Side-chain replacements in a minibinder for a bacterial WXG100 protein

The binder covered a largely hydrophobic surface of the target, formed by helices and a short tryptophan-bearing loop. The target was a bacterial WXG100 family type VII secretion protein, and the binder was an 88-residue chain of two helices joined by a loop. All structures and statements about binding here came from computation, not experiment.

Target sequence: MFSGIFKLVFALLEGVVQQIMSQVRVIEDGVTSPLRAIVGQVVSGAWRGDGANRFVDEMSSEVIPLLINIMNINQGYASAIGRSAERMRQAERQATQAAQTLVDVFGQIY

Starting binder: MKKFKKLKKLNKKVKRGLTKALIDIAKSKVNNRFLKAKFAEVAEGFDSEDDKEIKKKVNAQKKVYERIIRILEDFSEQFEKDLEDKKD

Folding the sequences together gives this model.
């Protein structure tokens, strides 16, 4: 009885988790990794001067750490949603077991 | 002189690609889907974290993306200017 509705909710939550994790991978592969490569090019001398020095400093000390933090936060959200889905699955199992116990008791009396 | 011209071409290509990637991320439905999914909307009653707190954290994340885009655009302009000044 409850399993159909809970199964749909669990599938939705799992889908959201997978989308968040896919998005984290896109940020790493599409932004963070290429930005590190650009910084490496500047460090090896492709761009020199005070502007280049500030670029390396800003990317290394602020921008790249911010991107890493965003990825970590999104991973944390995906983990929190997964924990909530597991708690709901456990509650559904307990409710199903309790309902079966009542059916068994009523069957014995009536 | 050849070295600087080749590097300017590479930088323009990298600048364009990086700017597009960050703009796509900042405008991405990824952040909007995360906002609409709001952790509490789907798992309401099981995770009682404050919905306003979650929304505030997601909005702060969006502002960080917007700041990163502006920073990268400013450095791209400085890079182009530095290349032109040295190759004149």
């Amino acid at each position: 009885m409850f399993s159909g509705i809970f199964k749909l909710v669990f599938a939705l939550l799992e889908g959201v988790v997978q989308q968040i994790m896919s998005q984290v991978r896109v940020i790493e592969d599409g932004v963070t990794s290429p930005l590190r490569a650009i910084v490496g090019q500047v460090v090896s001398g492709a761009w020199r001067g005070d502007g280049a020095n500030r670029f390396v400093d800003e990317m290394s000390s602020e921008v790249i750490p911010l991107l890493i933090n965003i990825m970590n936060i999104n991973q944390g959200y995906a983990s929190a949603i997964g924990r909530s889905a597991e708690r709901m699955r456990q509650a559904e199992r307990q409710a199903t077991q309790a309902a079966q116990t009542l059916v068994d008791v009523f069957g014995q009396i009536y | 002189m050849k070295k600087f011209k080749k590097l300017k071409k590479l930088n323009k290509k990298v600048k364009r690609g990086l700017t597009k990637a960050l703009i796509d991320i900042a405008k991405s439905k990824v952040n909007n889907r995360f906002l609409k999914a709001k952790f509490a909307e789907v798992a309401e009653g099981f995770d009682s974290e404050d919905d306003k707190e979650i929304k505030k954290k997601v909005n702060a994340q969006k502002k960080v993306y917007e700041r990163i885009i502006r920073i990268l655009e400013d450095f791209s302009e400085q890079f182009e200017k530095d290349l032109e000044d040295k190759k004149d």

Each mutant was made from, and compared with, the best design so far, initially the starting binder. Replaced residues always belonged to the binder.

(1) The first mutant had arginine in place of Lys57 and leucine in place of Arg67, both in the second helix. Lys57 had grazed target Tyr77, and Arg67 had formed a salt bridge with target Glu62. The pair was predicted to impair binding and was dropped. No reliable complex emerged, but leucine could not have maintained the salt bridge.

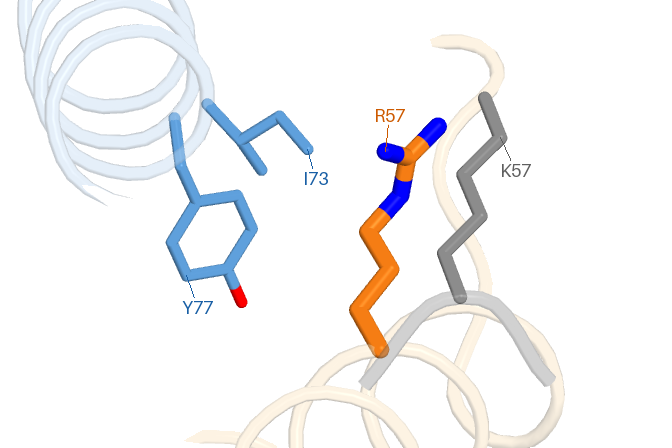
Arginine in place of Lys57 near target Ile73 and Tyr77, with the old side chain gray, the new one orange and target residues blue. Throughout, dashed lines are the polar contacts of just the one model drawn; some don't hold up in repeat predictions, and the text doesn't count them.

(2) Isoleucine replaced Ala21, histidine Val30, methionine Phe39 and leucine Phe75. Ala21 had touched target Val31, Phe39 target Ile81, and Phe75 target Arg54, Phe55, Glu58 and Met59; Val30 had no steady partner. Predicted binding was impaired, and the starting binder was kept. The binder's position became uncertain, possibly because leucine covered less surface than the ring of Phe75.

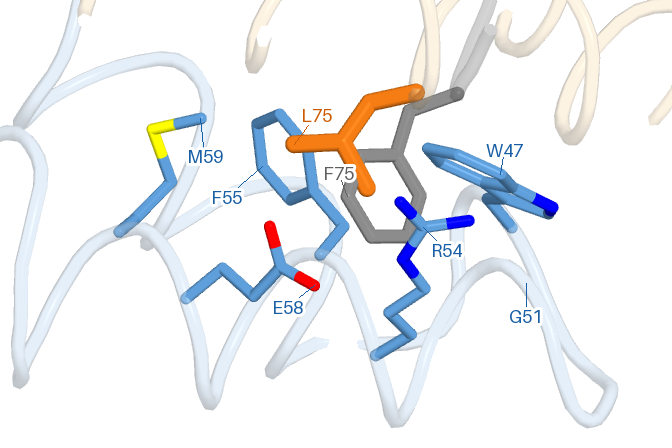
Leucine in place of Phe75, with target Trp47, Arg54, Phe55, Glu58 and Met59.

(3) Isoleucine stood in place of both Leu35, which lacked a steady contact, and Phe39, which rested on target Ile81. These first-helix replacements were predicted to improve binding and were carried forward. Ile35 packed against target Ile20 and Gln23, while Ile39 only brushed target Val16. The backbone of binder Ser28 gained a hydrogen bond to target Gln23, and binder Phe46 reached target Leu13. The helix may have seated more closely.

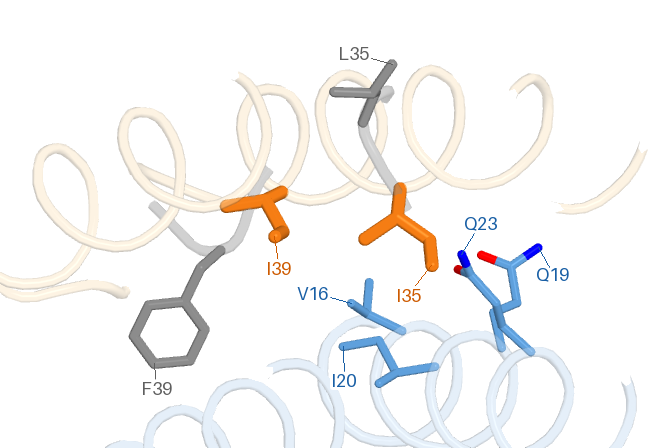
Isoleucines in place of Leu35 and Phe39, superposed on the old side chains, near target Val16, Gln19, Ile20 and Gln23.

(4) This mutant carried methionine in place of Phe75 and asparagine in place of Asp82. Both original residues had lain against target Trp47, Asp82 also hydrogen bonding to it, and Phe75 retained its other partners. The mutant was predicted to impair binding greatly and was discarded. It could not be placed with confidence. A flexible side chain and an uncharged hydrogen-bond acceptor may have held the tryptophan less well.

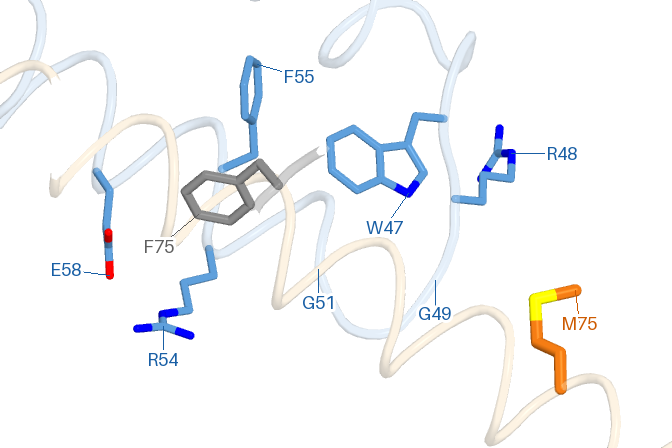
Methionine in place of Phe75, overlaid near target Trp47, Arg54, Phe55 and Glu58.

(5) Threonine replaced Val14, arginine Lys20, glutamate Arg67 and methionine Phe75. Val14 had packed against target Ile38 and Lys20 had skimmed target Gly30; Arg67 paired with target Glu62, and Phe75 lay beside target Trp47 and Phe55. A large predicted impairment of binding ruled the set out. No dependable arrangement was found. Charge repulsion from target Glu62 and loss of the aromatic ring were both plausible causes.

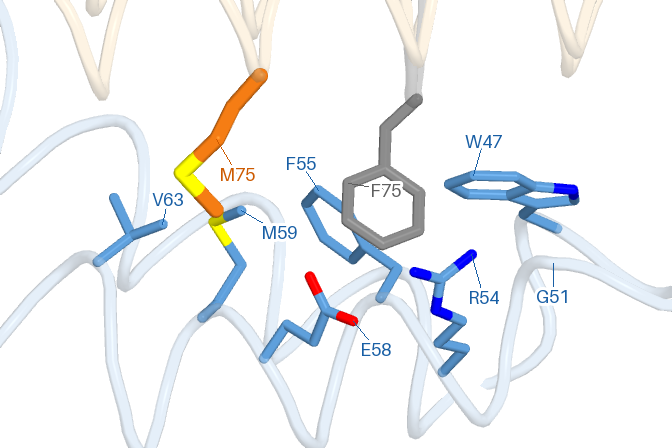
Methionine in place of Phe75, overlaid near target Trp47, Phe55, Met59 and Val63.

(6) Glutamate was put in place of Lys13 and Phe79, and serine in place of Arg67. The old residues had contacted target Gln41, Trp47 and Glu62, respectively. Binding was predicted to be greatly impaired, and nothing was retained. The complex was poorly defined, but the replacements would have removed a salt bridge and set a charge where a nonpolar ring had covered tryptophan.

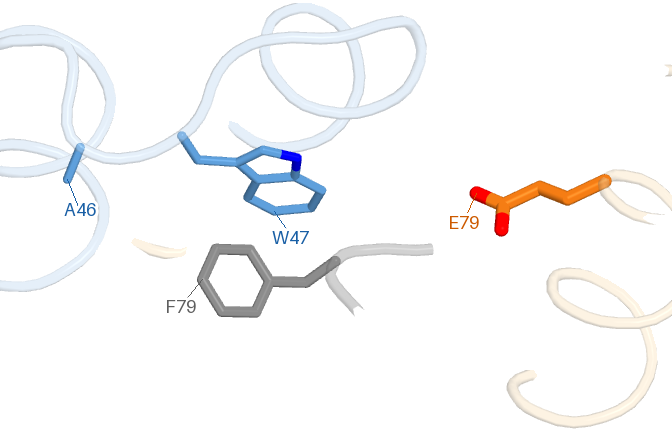
Glutamate in place of Phe79, overlaid near target Ala46 and Trp47.

(7) Serine replaced Val14, histidine Lys38, valine Phe46 and phenylalanine Val64. Val14 had touched target Ile38, Lys38 target Val16, and Val64 target Leu66 and Ile70. Phe46, in the binder's loop, had spanned target Leu13, Ile81 and Ser84. This mutant was predicted to impair binding severely and was set aside. Without a trustworthy complex, lost packing at positions 14 and 46 could not be distinguished from crowding at 64.

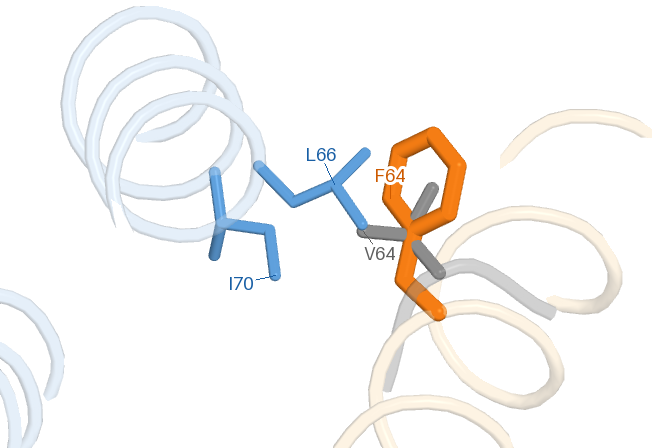
Phenylalanine in place of Val64, with target Leu66 and Ile70.

(8) The next mutant had arginine in place of Lys13, tyrosine in place of Ile25 and valine in place of Phe46. Lys13 had met target Gln41, Ile25 target Val31, and Phe46 the patch around target Ile81. Predicted binding was strongly impaired, leaving mutant 3 the best design so far. Placement was again unreliable; tyrosine may have been too bulky, or valine too short.

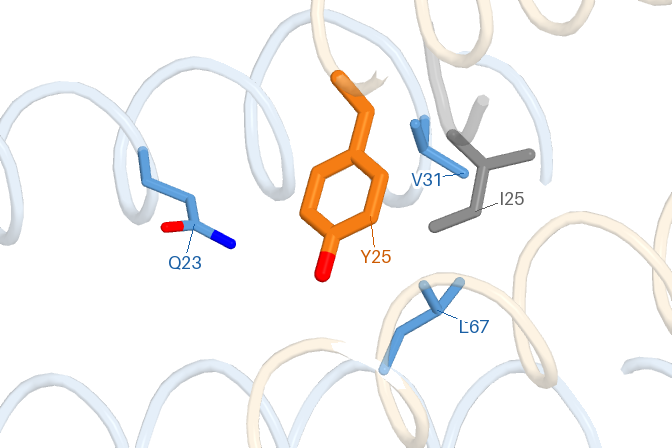
Tyrosine in place of Ile25, overlaid near target Gln23, Val31 and Leu67.

(9) Serine replaced Leu10, which had packed against target Ala46, and leucine replaced Phe46, the partner of target Leu13, Ile81 and Ser84. Together they were predicted to improve binding, and both were kept. Ser10 still touched target Ala46 and hydrogen bonded to target Gln41, which binder Lys13 now only grazed. Leu46 held only target Ile81. The new hydrogen bond may have helped, and an aromatic ring appeared dispensable in the binder's loop.

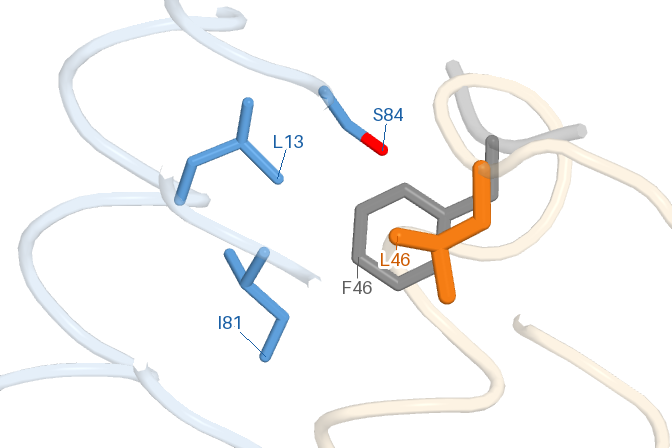
Leucine in place of Phe46, with target Leu13, Ile81 and Ser84.

(10) Alanine replaced Lys20, glycine Ala21 and methionine Ile39. Ala21 had rested on target Val31 and Leu35, whereas Lys20 lightly touched target Gly30 and Ile39 target Val16 and Ile81. The combination was predicted to impair binding greatly and was abandoned. Met39 reached target Tyr77, but positions 20 and 21 made no steady contact, and binder Ser10 and Gln61 lost hydrogen bonds. Glycine probably removed useful packing and may have loosened the helix.

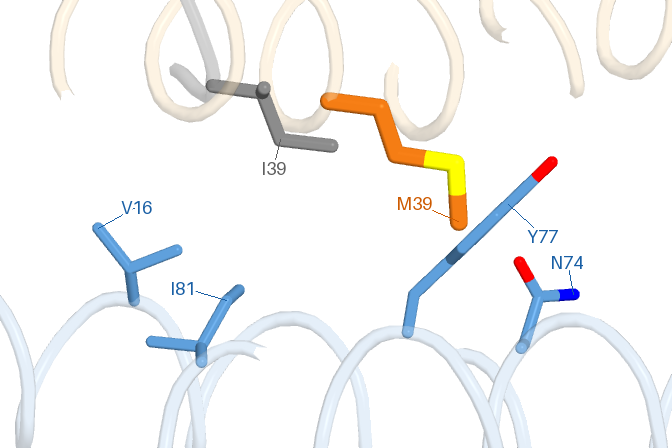
Methionine in place of Ile39, with target Val16, Asn74, Tyr77 and Ile81.

(11) Glutamate replaced Ser10, glutamine Lys13, threonine Leu46 and phenylalanine Arg67. Ser10 had hydrogen bonded to target Gln41, which Lys13 brushed; Leu46 had touched target Ile81, and Arg67 target Glu62. Binding was predicted to be impaired, so mutant 9 remained the best design so far. Glu10 lost the hydrogen bond, and Gln13 and Thr46 had no steady partners. Phe67 lay against target Glu62 and Leu66, but this packing apparently did not offset the lost salt bridge and other contacts.

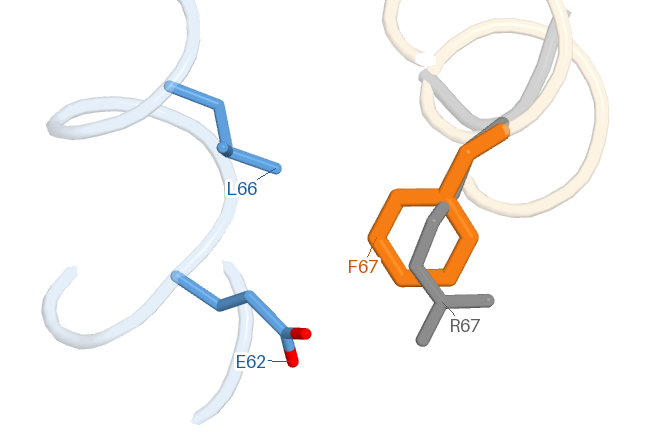
Phenylalanine in place of Arg67, with target Glu62 and Leu66.

(12) This mutant had alanine in place of Ser28, glutamate in place of Lys38 and leucine in place of Lys57. Ser28 had contacted target Gln23 and Ile27, Lys38 target Val16, and Lys57 target Ile73 and Tyr77. The replacements were predicted to impair binding and were not adopted. All three positions kept their packing, and Leu57 added target Gly76. However, backbone hydrogen bonds from binder positions 28 and 58 to target Gln23 and Tyr77 disappeared, suggesting a less favorable seating.

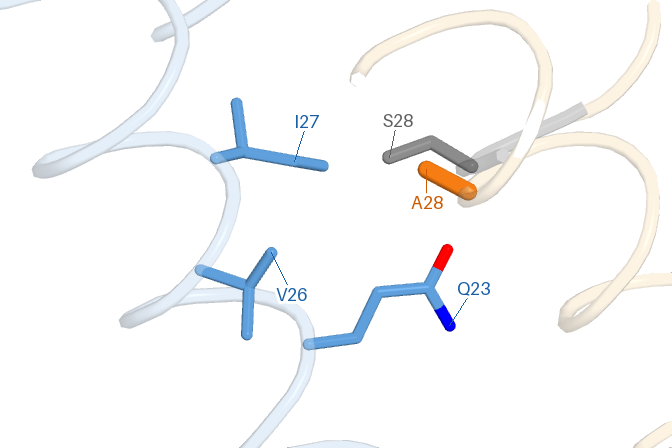
Alanine in place of Ser28, with target Gln23, Val26 and Ile27.

(13) Leucine replaced Lys8, Ala21 and Phe79, and glycine replaced Lys57. Lys8 had no steady partner; Ala21 had touched target Val31 and Leu35, Phe79 target Trp47, and Lys57 target Ile73 and Tyr77. Predicted binding improved, making this the best design so far. Leu21 and Leu79 kept those partners, Leu8 stayed clear, and the Gly57 backbone hydrogen bonded to target Tyr77. Binder Asp47 gained a salt bridge with target Arg87, and binder Val14 moved from target Ile38 to Val42, while Ser10 lost its hydrogen bond. Fuller packing at 21 or closer approach at 57 may have contributed.

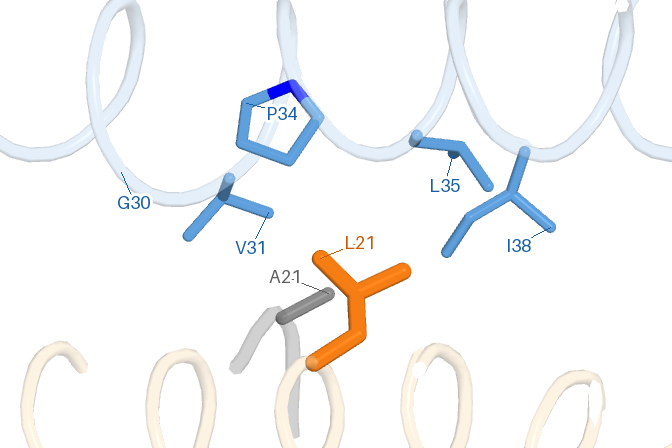
Leucine in place of Ala21, with target Val31, Pro34, Leu35 and Ile38.

(14) Alanine stood in place of Ser10 and Leu79, which had lain against target Ala46 and Trp47, respectively. The mutant was predicted to impair binding greatly and was dropped. The binder shifted: Ala10 met target Ile38, and binder residues 14, 18 and 21 lost contacts with target Val42, Phe55 and Val31. Ala79 still touched the tryptophan but may have been too small to anchor that end.

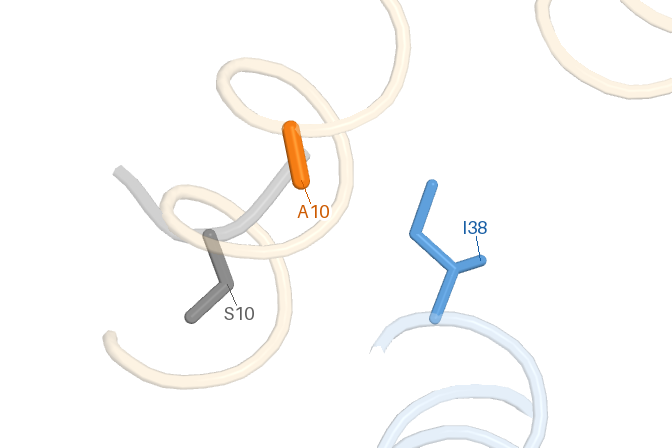
Alanine in place of Ser10, superposed on the old side chain, near target Ile38.

(15) Glutamine replaced Asn32, leucine Gly45 and phenylalanine Tyr65. Asn32 had grazed target Gln23 and Tyr77, and the Gly45 backbone had hydrogen bonded to target Ser84. Tyr65 had packed against target Ile70 and hydrogen bonded to target Gln23. The three were predicted to improve binding and were carried forward. Leu45 kept the backbone bond and added packing against target Leu13, a plausible source of the gain. Phe65 retained target Ile70 without the hydroxyl, and Gln32 had no steady contact. Binder Phe34, Ile39 and Gln61 newly engaged target Gln19, Ile20 and Asn74, respectively.

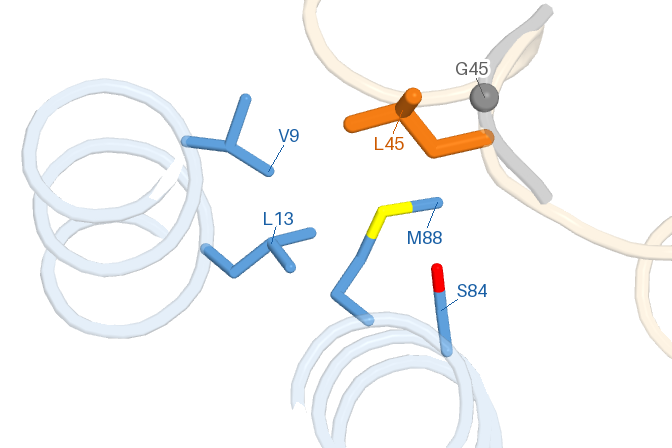
Leucine in place of Gly45, with target Val9, Leu13, Ser84 and Met88.

(16) Glutamate replaced Asn11, whose backbone had hydrogen bonded to that of target Ala46, and threonine replaced Ile54, which had packed against target Tyr77 and Ala80. Binding was predicted to be severely impaired, and neither was kept. No reliable complex was obtained. Glutamate could in principle have preserved a backbone bond, so the smaller, more polar threonine was a possible cause.

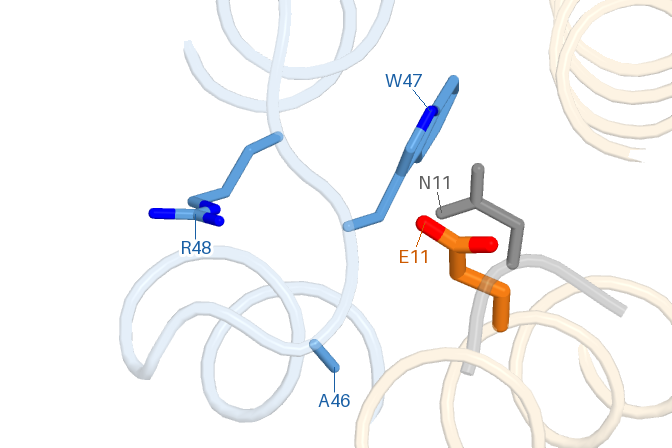
Glutamate in place of Asn11, with target Ala46, Trp47 and Arg48.

Mutant 15 was the best design overall and was predicted to bind far better than the starting binder. It combined the replacements of mutants 3, 9, 13 and 15.

Final binder: MKKFKKLLKSNKKVKRGLTKLLIDIAKSKVNQRFIKAKIAEVAELLDSEDDKEIKKGVNAQKKVFERIIRILEDFSEQLEKDLEDKKD

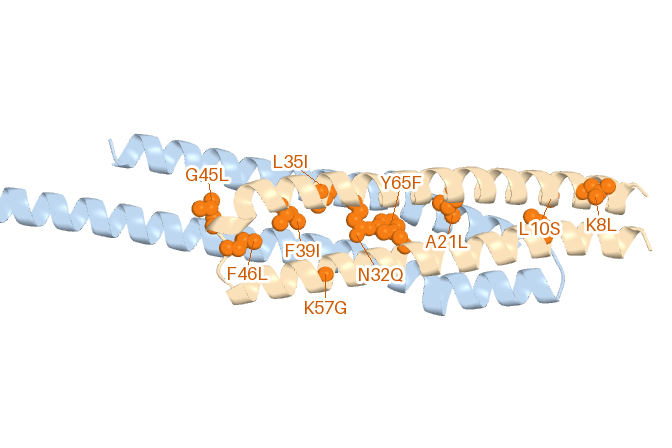
The final complex, with the target pale blue, the binder pale orange and side chains differing from the start as orange spheres.

No replacement was tested alone, so individual preferences remained inferences. The predictions favored continuous nonpolar packing along both binder helices. In the first, Val14, Leu18, Leu21 and Ile25 covered the target from Val31 to Val42, while Ile35, Ile39, Val42 and Leu45 covered target Leu13, Ile20 and Tyr77. In the second, Ile54, Val64, Phe65, Ile68, Ile71 and Leu72 followed the target from Ala80 to Met59. Around target Trp47, the favored binder residues were aromatic Phe75, a sizeable nonpolar residue at 79 and hydrogen-bonding Asp82.

The predictions also favored complementary charges: binder Arg67 opposite target Glu62, and binder Asp47, Asp50 and Glu53 opposite target Arg83 and Arg87. Serine suited binder position 10, leucine 46 and glycine 57. They disfavored mutants that removed Arg67 or Phe75, or put glycine at 21, valine or threonine at 46, alanine or glutamate at 79, or polar side chains at 14 or 54.